Side-chain edits to a minibinder against a bacterial zinc ribbon protein

A phenylalanine on a helix of the target offers its aromatic ring to two helices of the starting binder. The target is a putative zinc ribbon domain-containing protein from bacteria, and the binder is a three-helix minibinder of 92 residues.

Target sequence: MDQKFCQSCGMPLKTSEDFGTNADQSPNQEYCHYCFKDGKFTKDLTMDEMIERCAQFVEEFNKDSEQKFTKEEAIAQMKLYFPKLKRWAN

Starting binder sequence: SQEEEEQKNFLILTINFTFQFVSFFEDIAERKKEREGIEGELTVKDLSREEMEELMRMFFDLVRRVSSYFSSPRLKEEFLRMAFRFLRYFLQ

Structure prediction before any mutation:
Amino acid sequence: MDQKFCQSCGMPLKTSEDFGTNADQSPNQEYCHYCFKDGKFTKDLTMDEMIERCAQFVEEFNKDSEQKFTKEEAIAQMKLYFPKLKRWAN
Amino acid sequence: SQEEEEQKNFLILTINFTFQFVSFFEDIAERKKEREGIEGELTVKDLSREEMEELMRMFFDLVRRVSSYFSSPRLKEEFLRMAFRFLRYFLQ
Repeated sequence: MDQKFCQSCGMPLKTSEDFGTNADQSPNQEYCHYCFKDGKFTKDLTMDEMIERCAQFVEEFNKDSEQKFTKEEAIAQMKLYFPKLKRWAN
Repeated sequence: SQEEEEQKNFLILTINFTFQFVSFFEDIAERKKEREGIEGELTVKDLSREEMEELMRMFFDLVRRVSSYFSSPRLKEEFLRMAFRFLRYFLQ
């Protein structure tokens, strides 16, 4: 097993300290501790709400990148990626 | 290659970084509103010194986790520049 990623936020999971917790307090190896606590997601946002919040910062993101995306292109890229994560998959 | 895979993940990790940070701020703000009986929206300027320190600890933890993913010095540097630029924007 190589690199595990949180299936909600995509952040790397390397040690047991990174894991979320189930309702019975056992570790959840699919979600990180910021996203999943006591058997529940810590945030009730939809995928579209998450994408919209992040898209507000695209202009600042572009200033430090050699490649530039319009807000619409960034949203399109995020809509392709997040459904691959278990939380957001249909 | 390893750098090509890291490049594919760069956009998504930076997006998730901002999502987690903004969400954590909203948690701090909500706790503050409940604790102090405040109505209305709060901004970062409303946070106490202790609440700002809590937010900053979260910021640096997220920076550590994402930057440690990148083995490419170029991608690590690019991420760090973006993260601190975002922080300045968020705090203004």

That phenylalanine is the target's Phe57. All structures and binding outcomes here are computed predictions, not measurements. Each candidate makes edits to the running best, which at first is the starting binder.

The first candidate makes Leu13Val and Asp27Pro in helix 1, where Leu13 touches target Pro12 and Asp27 forms a salt bridge with target Lys43. This variant is predicted to bind less tightly than the running best. It cannot be placed reliably on the target. Proline removes the charge and may disrupt the helix, but neither edit is tested alone.

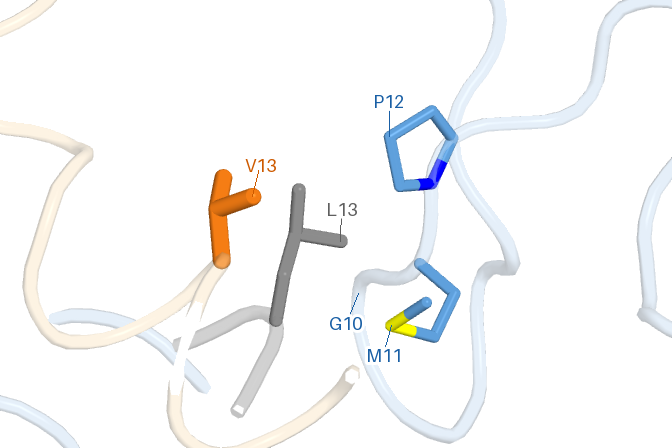
Leu13Val beside target Met11 and Pro12, with the old side chain gray, the new one orange and target residues blue. Each close-up shows one of several predicted models, with close polar atoms joined by dashes; the discussion ignores those that don't recur across predictions.

Next come Leu13His, Phe19Ser and Met82Arg. On the target, the old leucine touches Pro12, the phenylalanine meets Leu45, Met50 and Cys54, and the methionine, from helix 3, meets Phe61. Relative to the running best, predicted binding deteriorates. No dependable pose emerges, plausibly because several hydrophobic contact residues turn polar at once.

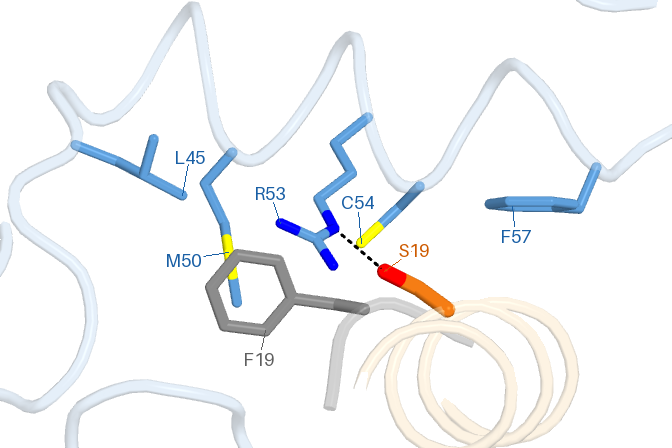
Phe19Ser among target Leu45, Met50, Arg53, Cys54 and Phe57.

Phe19Gln alone replaces the ring lying against target Leu45, Met50 and Cys54. Our model suggests that recognition is about the same, and the edit is not kept. Glutamine still reaches Met50 and Cys54, so the position apparently does not need an aromatic ring.

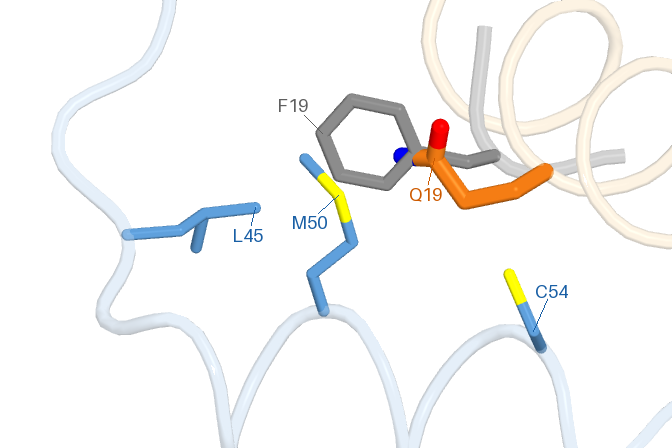
Phe19Gln with target Leu45, Met50 and Cys54.

Ile12Phe enlarges a helix 1 residue resting on target Tyr81. The variant is expected to bind about as tightly as the running best, which stays in place. Phenylalanine meets the same tyrosine, and its extra bulk finds no new partner.

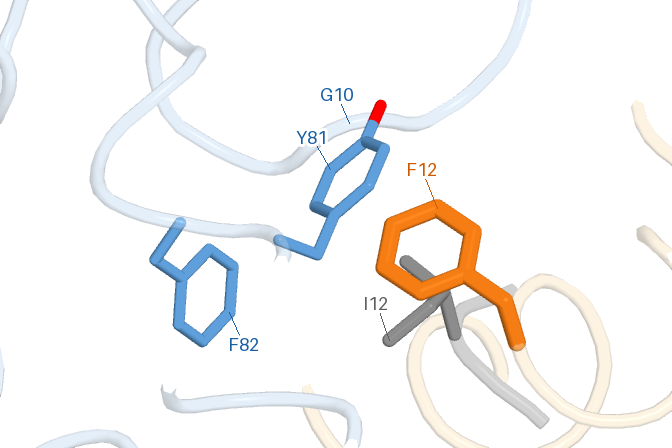
Ile12Phe near target Gly10, Tyr81 and Phe82.

Gln20Ile replaces a polar helix 1 residue touching target Cys9. Computed binding is essentially unchanged, and the edit is set aside. Isoleucine adds contacts with target Met11 and Tyr34, while binder Glu78 loses its hydrogen bond to target Ser65; these changes may offset each other.

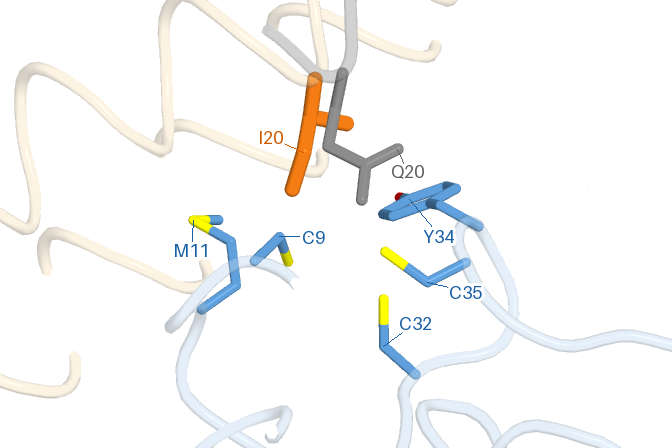
Gln20Ile with target Cys9, Met11 and Tyr34.

Ile15Lys changes a helix 1 residue nestled against target Cys54 and Met78. The model suggests that this hinders recognition. It finds no reliable placement, probably because burying a charge among these nonpolar side chains means stripping away its water without compensation.

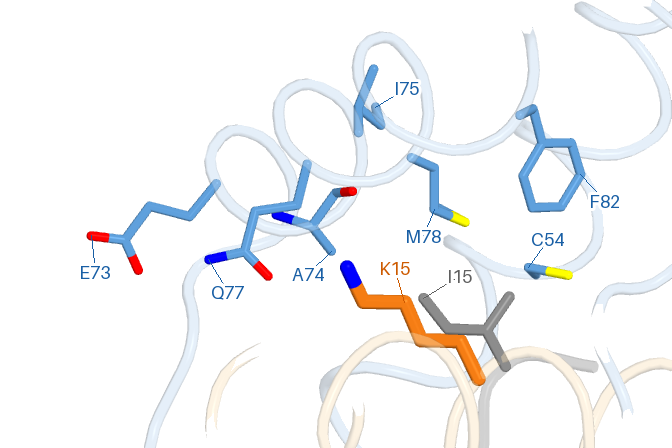
Ile15Lys amid target Cys54, Ala74, Met78 and Phe82.

Ile15Leu and Phe19Glu come together. The isoleucine touches target Cys54 and Met78, and the phenylalanine, a helical turn away, touches target Leu45, Met50 and Cys54. This variant is predicted to bind far more tightly and becomes the running best. Leu15 meets target Phe57, Val58 and Met78, while Glu19 lies along target Met50, Cys54 and Phe57 and forms a salt bridge with Arg53. Leucine's different branching may fit better, and glutamate supplies a charge that glutamine lacked, but the credit cannot be divided.

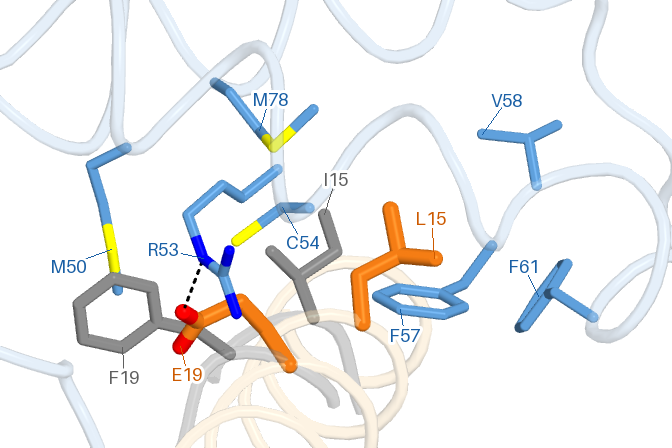
Ile15Leu and Phe19Glu with target Met50, Arg53, Phe57, Val58 and Met78.

Gln7Arg and Met58Ile alter a helix 1 glutamine hydrogen-bonded to target Gln67 and a helix 2 methionine touching target Tyr34. Against the new running best, predicted binding deteriorates. Arg7 trades the hydrogen bond for a salt bridge to target Glu66, Ile58 keeps the tyrosine contact, and binder Phe17 leaves target Met11. These contacts do not clearly explain the decline.

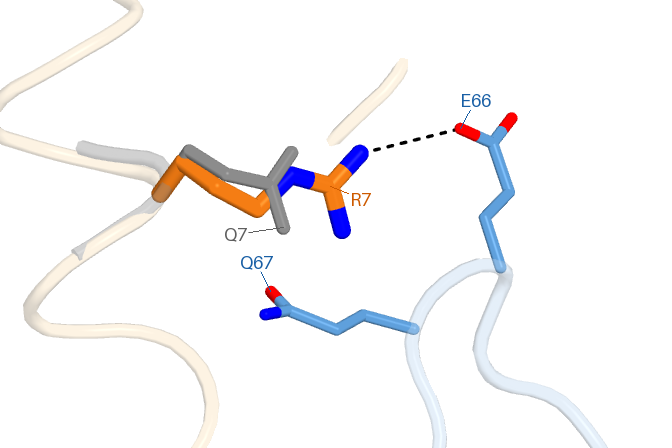
Gln7Arg beside target Glu66 and Gln67.

Arg81Lys changes a helix 3 residue that only grazes target Asp64. Our model suggests little effect on recognition, so arginine stays. Lysine retains both the charge and the marginal contact, which probably makes the two interchangeable here.

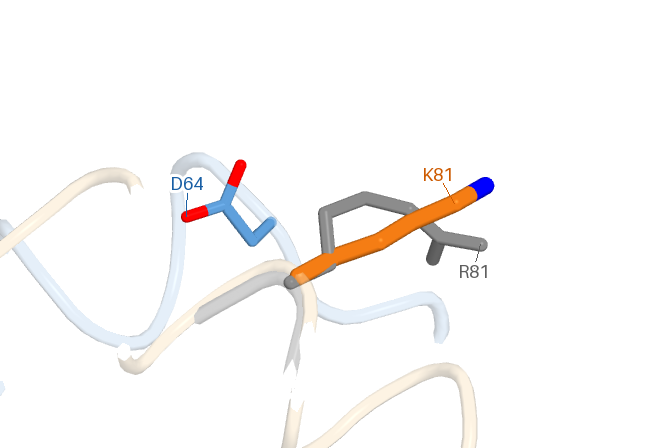
Arg81Lys near target Asp64.

Glu19Ile and Tyr69Phe replace the partner of target Arg53 and a helix 2 tyrosine lying on target Phe5 and Pro12. The variant is predicted to bind far less tightly than the running best. No trustworthy pose is available. Losing the salt bridge is a plausible cause, though the missing tyrosine hydroxyl could also matter.

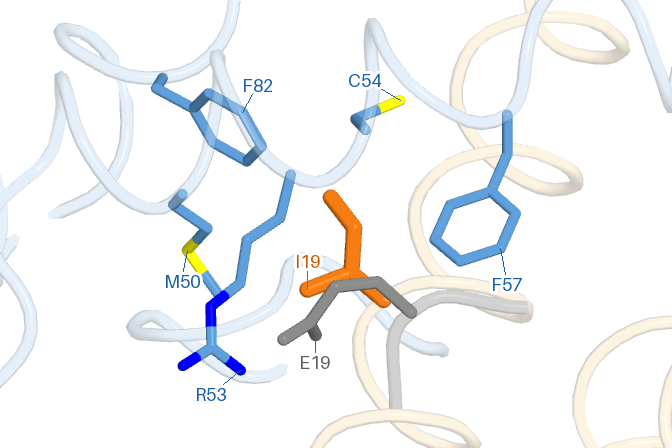
Glu19Ile among target Met50, Arg53, Cys54 and Phe57.

Thr18Met lengthens a helix 1 residue touching target Phe57. Predicted binding improves, and the edit is carried forward. Methionine keeps that contact and extends to target Glu60. Elsewhere, binder Arg85 gains a salt bridge to the same glutamate, and binder Glu78 a hydrogen bond to the backbone of target Glu66. The flexible, nonpolar side chain probably covers this surface better, and methionine also favors helices more than threonine does.

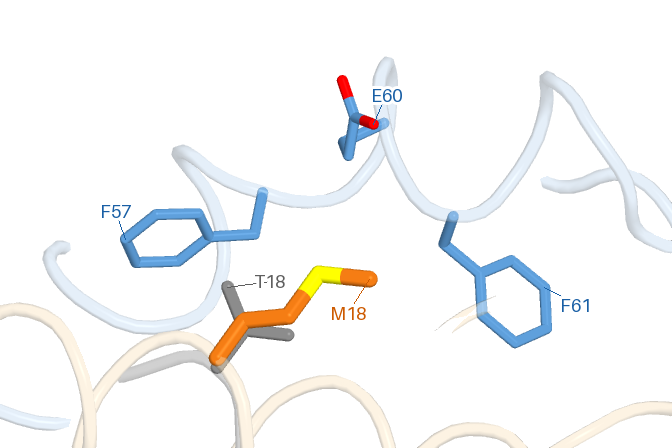
Thr18Met with target Phe57, Glu60 and Phe61.

Phe24Gln, Arg65Met and Met82Ile place one edit in each helix. Phe24 touches target Tyr34; Arg65 meets target Asp18 and Cys32 and hydrogen-bonds to the backbone of Pro12; Met82 rests on target Phe61 and Asp64. The model suggests that the combination enhances recognition, and all three edits join the running best. Gln24 keeps the tyrosine contact, Met65 lies against target Met11 and Asp18, and Ile82 adds target Ser65. Binder Leu13 also settles onto target Phe5 and Pro12. Closer packing around the target's 11 and 12 positions may help, but no single edit can be credited.

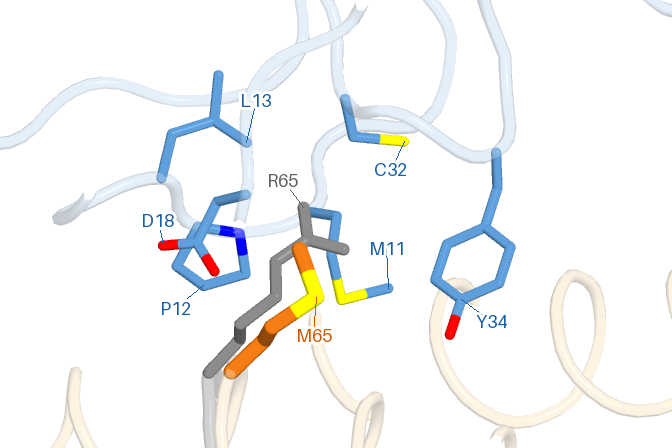
Arg65Met near target Met11, Pro12, Asp18 and Cys32.

Phe86Arg replaces a helix 3 ring touching target Phe57 and Glu60. The variant is expected to bind about as tightly as the running best and is not adopted. Arginine gives up Phe57 but forms a salt bridge with Glu60, apparently an even trade.

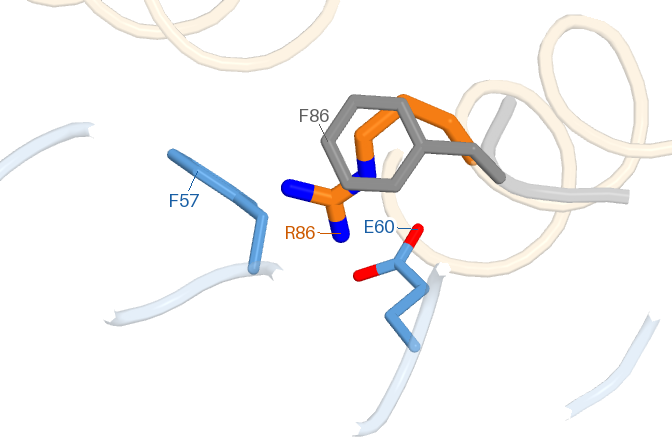
Phe86Arg beside target Phe57 and Glu60.

Ser23Asp changes a helix 1 residue just within reach of target Lys43 and Arg53. Modelled binding holds roughly steady, so serine stays. Aspartate forms salt bridges with both, but binder Glu19, Glu26 and Asp27 already pair with these charges, so another acid may add little.

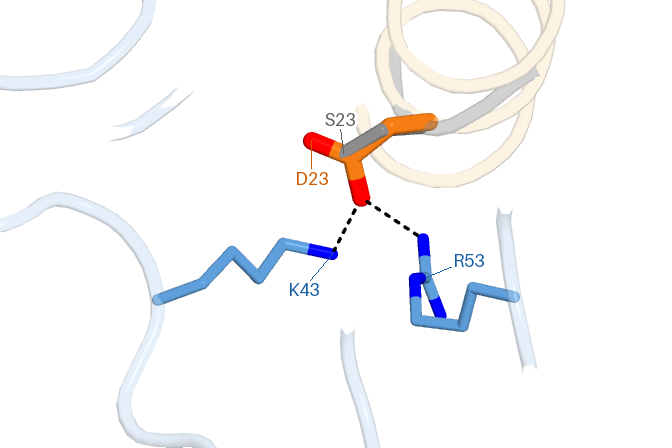
Ser23Asp with target Lys43 and Arg53.

Ile12Tyr and Leu15Phe introduce rings where isoleucine touches target Gln77, Met78 and Tyr81, and leucine touches target Phe57, Val58 and Met78. Our model suggests that the pair hinders recognition. Tyr12 hydrogen-bonds to target Gln77 but leaves Met78, Phe15 adds target Cys54, Phe61 and Ala74, and binder Met18 shifts from target Glu60 to Phe61. The added bulk may push helix 1 into a poorer fit, even though it touches more of the target.

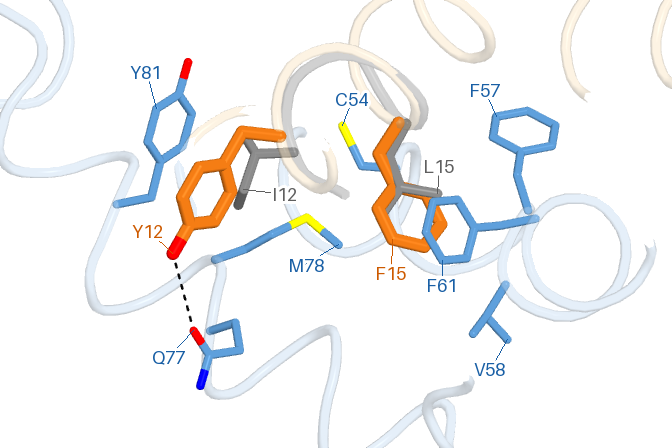
Ile12Tyr and Leu15Phe among target Phe57, Phe61, Gln77, Met78 and Tyr81.

Ser23Met returns to the serine that brushes target Lys43 and Arg53. This variant is predicted to bind about as tightly as the running best, which is retained. Methionine rests against Lys43, while binder Arg74 loses its salt bridge to target Glu66. Taken with the aspartate result, this suggests a tolerant position.

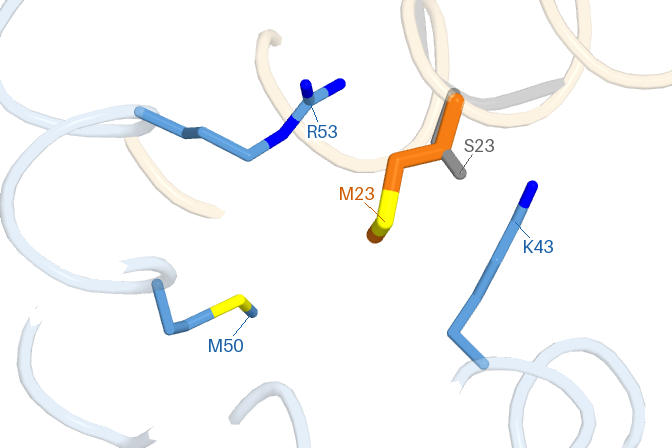
Ser23Met near target Lys43, Met50 and Arg53.

Leu15Glu and Arg74Val replace the leucine against target Phe57, Val58 and Met78 and the helix 3 arginine paired with target Glu66. Relative to the running best, predicted binding deteriorates sharply. The variant has no convincing pose. A charge in the hydrophobic patch is the likely problem, as with lysine at this position, although removing the salt bridge may contribute.

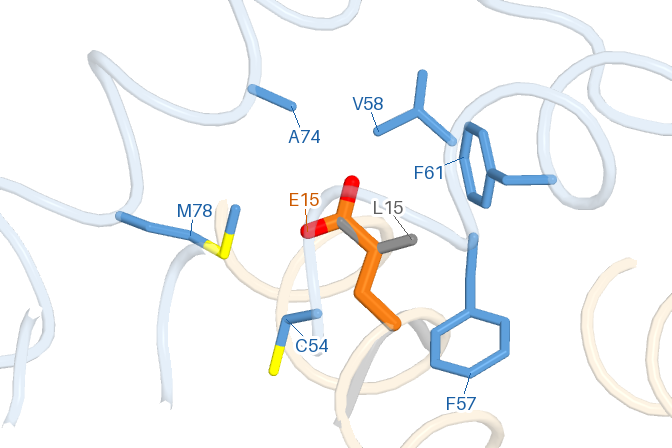
Leu15Glu, laid onto the earlier design's pose, with target Cys54, Phe57, Val58 and Met78.

The best design overall carries Ile15Leu, Thr18Met, Phe19Glu, Phe24Gln, Arg65Met and Met82Ile, and is predicted to bind far more tightly than the start.

Final binder sequence: SQEEEEQKNFLILTLNFMEQFVSQFEDIAERKKEREGIEGELTVKDLSREEMEELMRMFFDLVRMVSSYFSSPRLKEEFLRIAFRFLRYFLQ

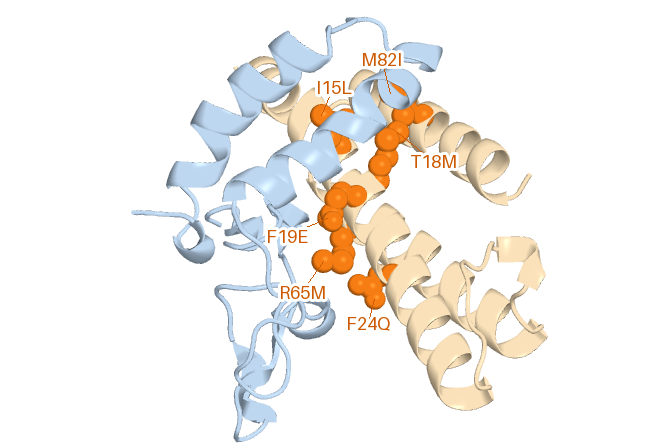
The final complex, with the target pale blue, the binder pale orange and side chains that differ from the start as orange spheres.

The predictions favor a binder whose first helix covers the hydrophobic surface around target Phe57, Val58 and Met78. They prefer a medium-sized nonpolar residue such as leucine at binder position 15, together with glutamate at 19 to reach target Arg53, and methionine at 18. Around this center, binder Met65 meets target Met11, Ile82 meets target Phe61, and Gln24 meets target Tyr34, though these three are supported only as a set.

Binder positions 12, 20, 23, 81 and 86 accept the single edits tried with no clear predicted gain, even where a new salt bridge forms. The predictions argue against a charge at position 15. Less certainly, because the edits came in combinations, they also disfavor rings at both 12 and 15, loss of the acid at 19, and proline within helix 1.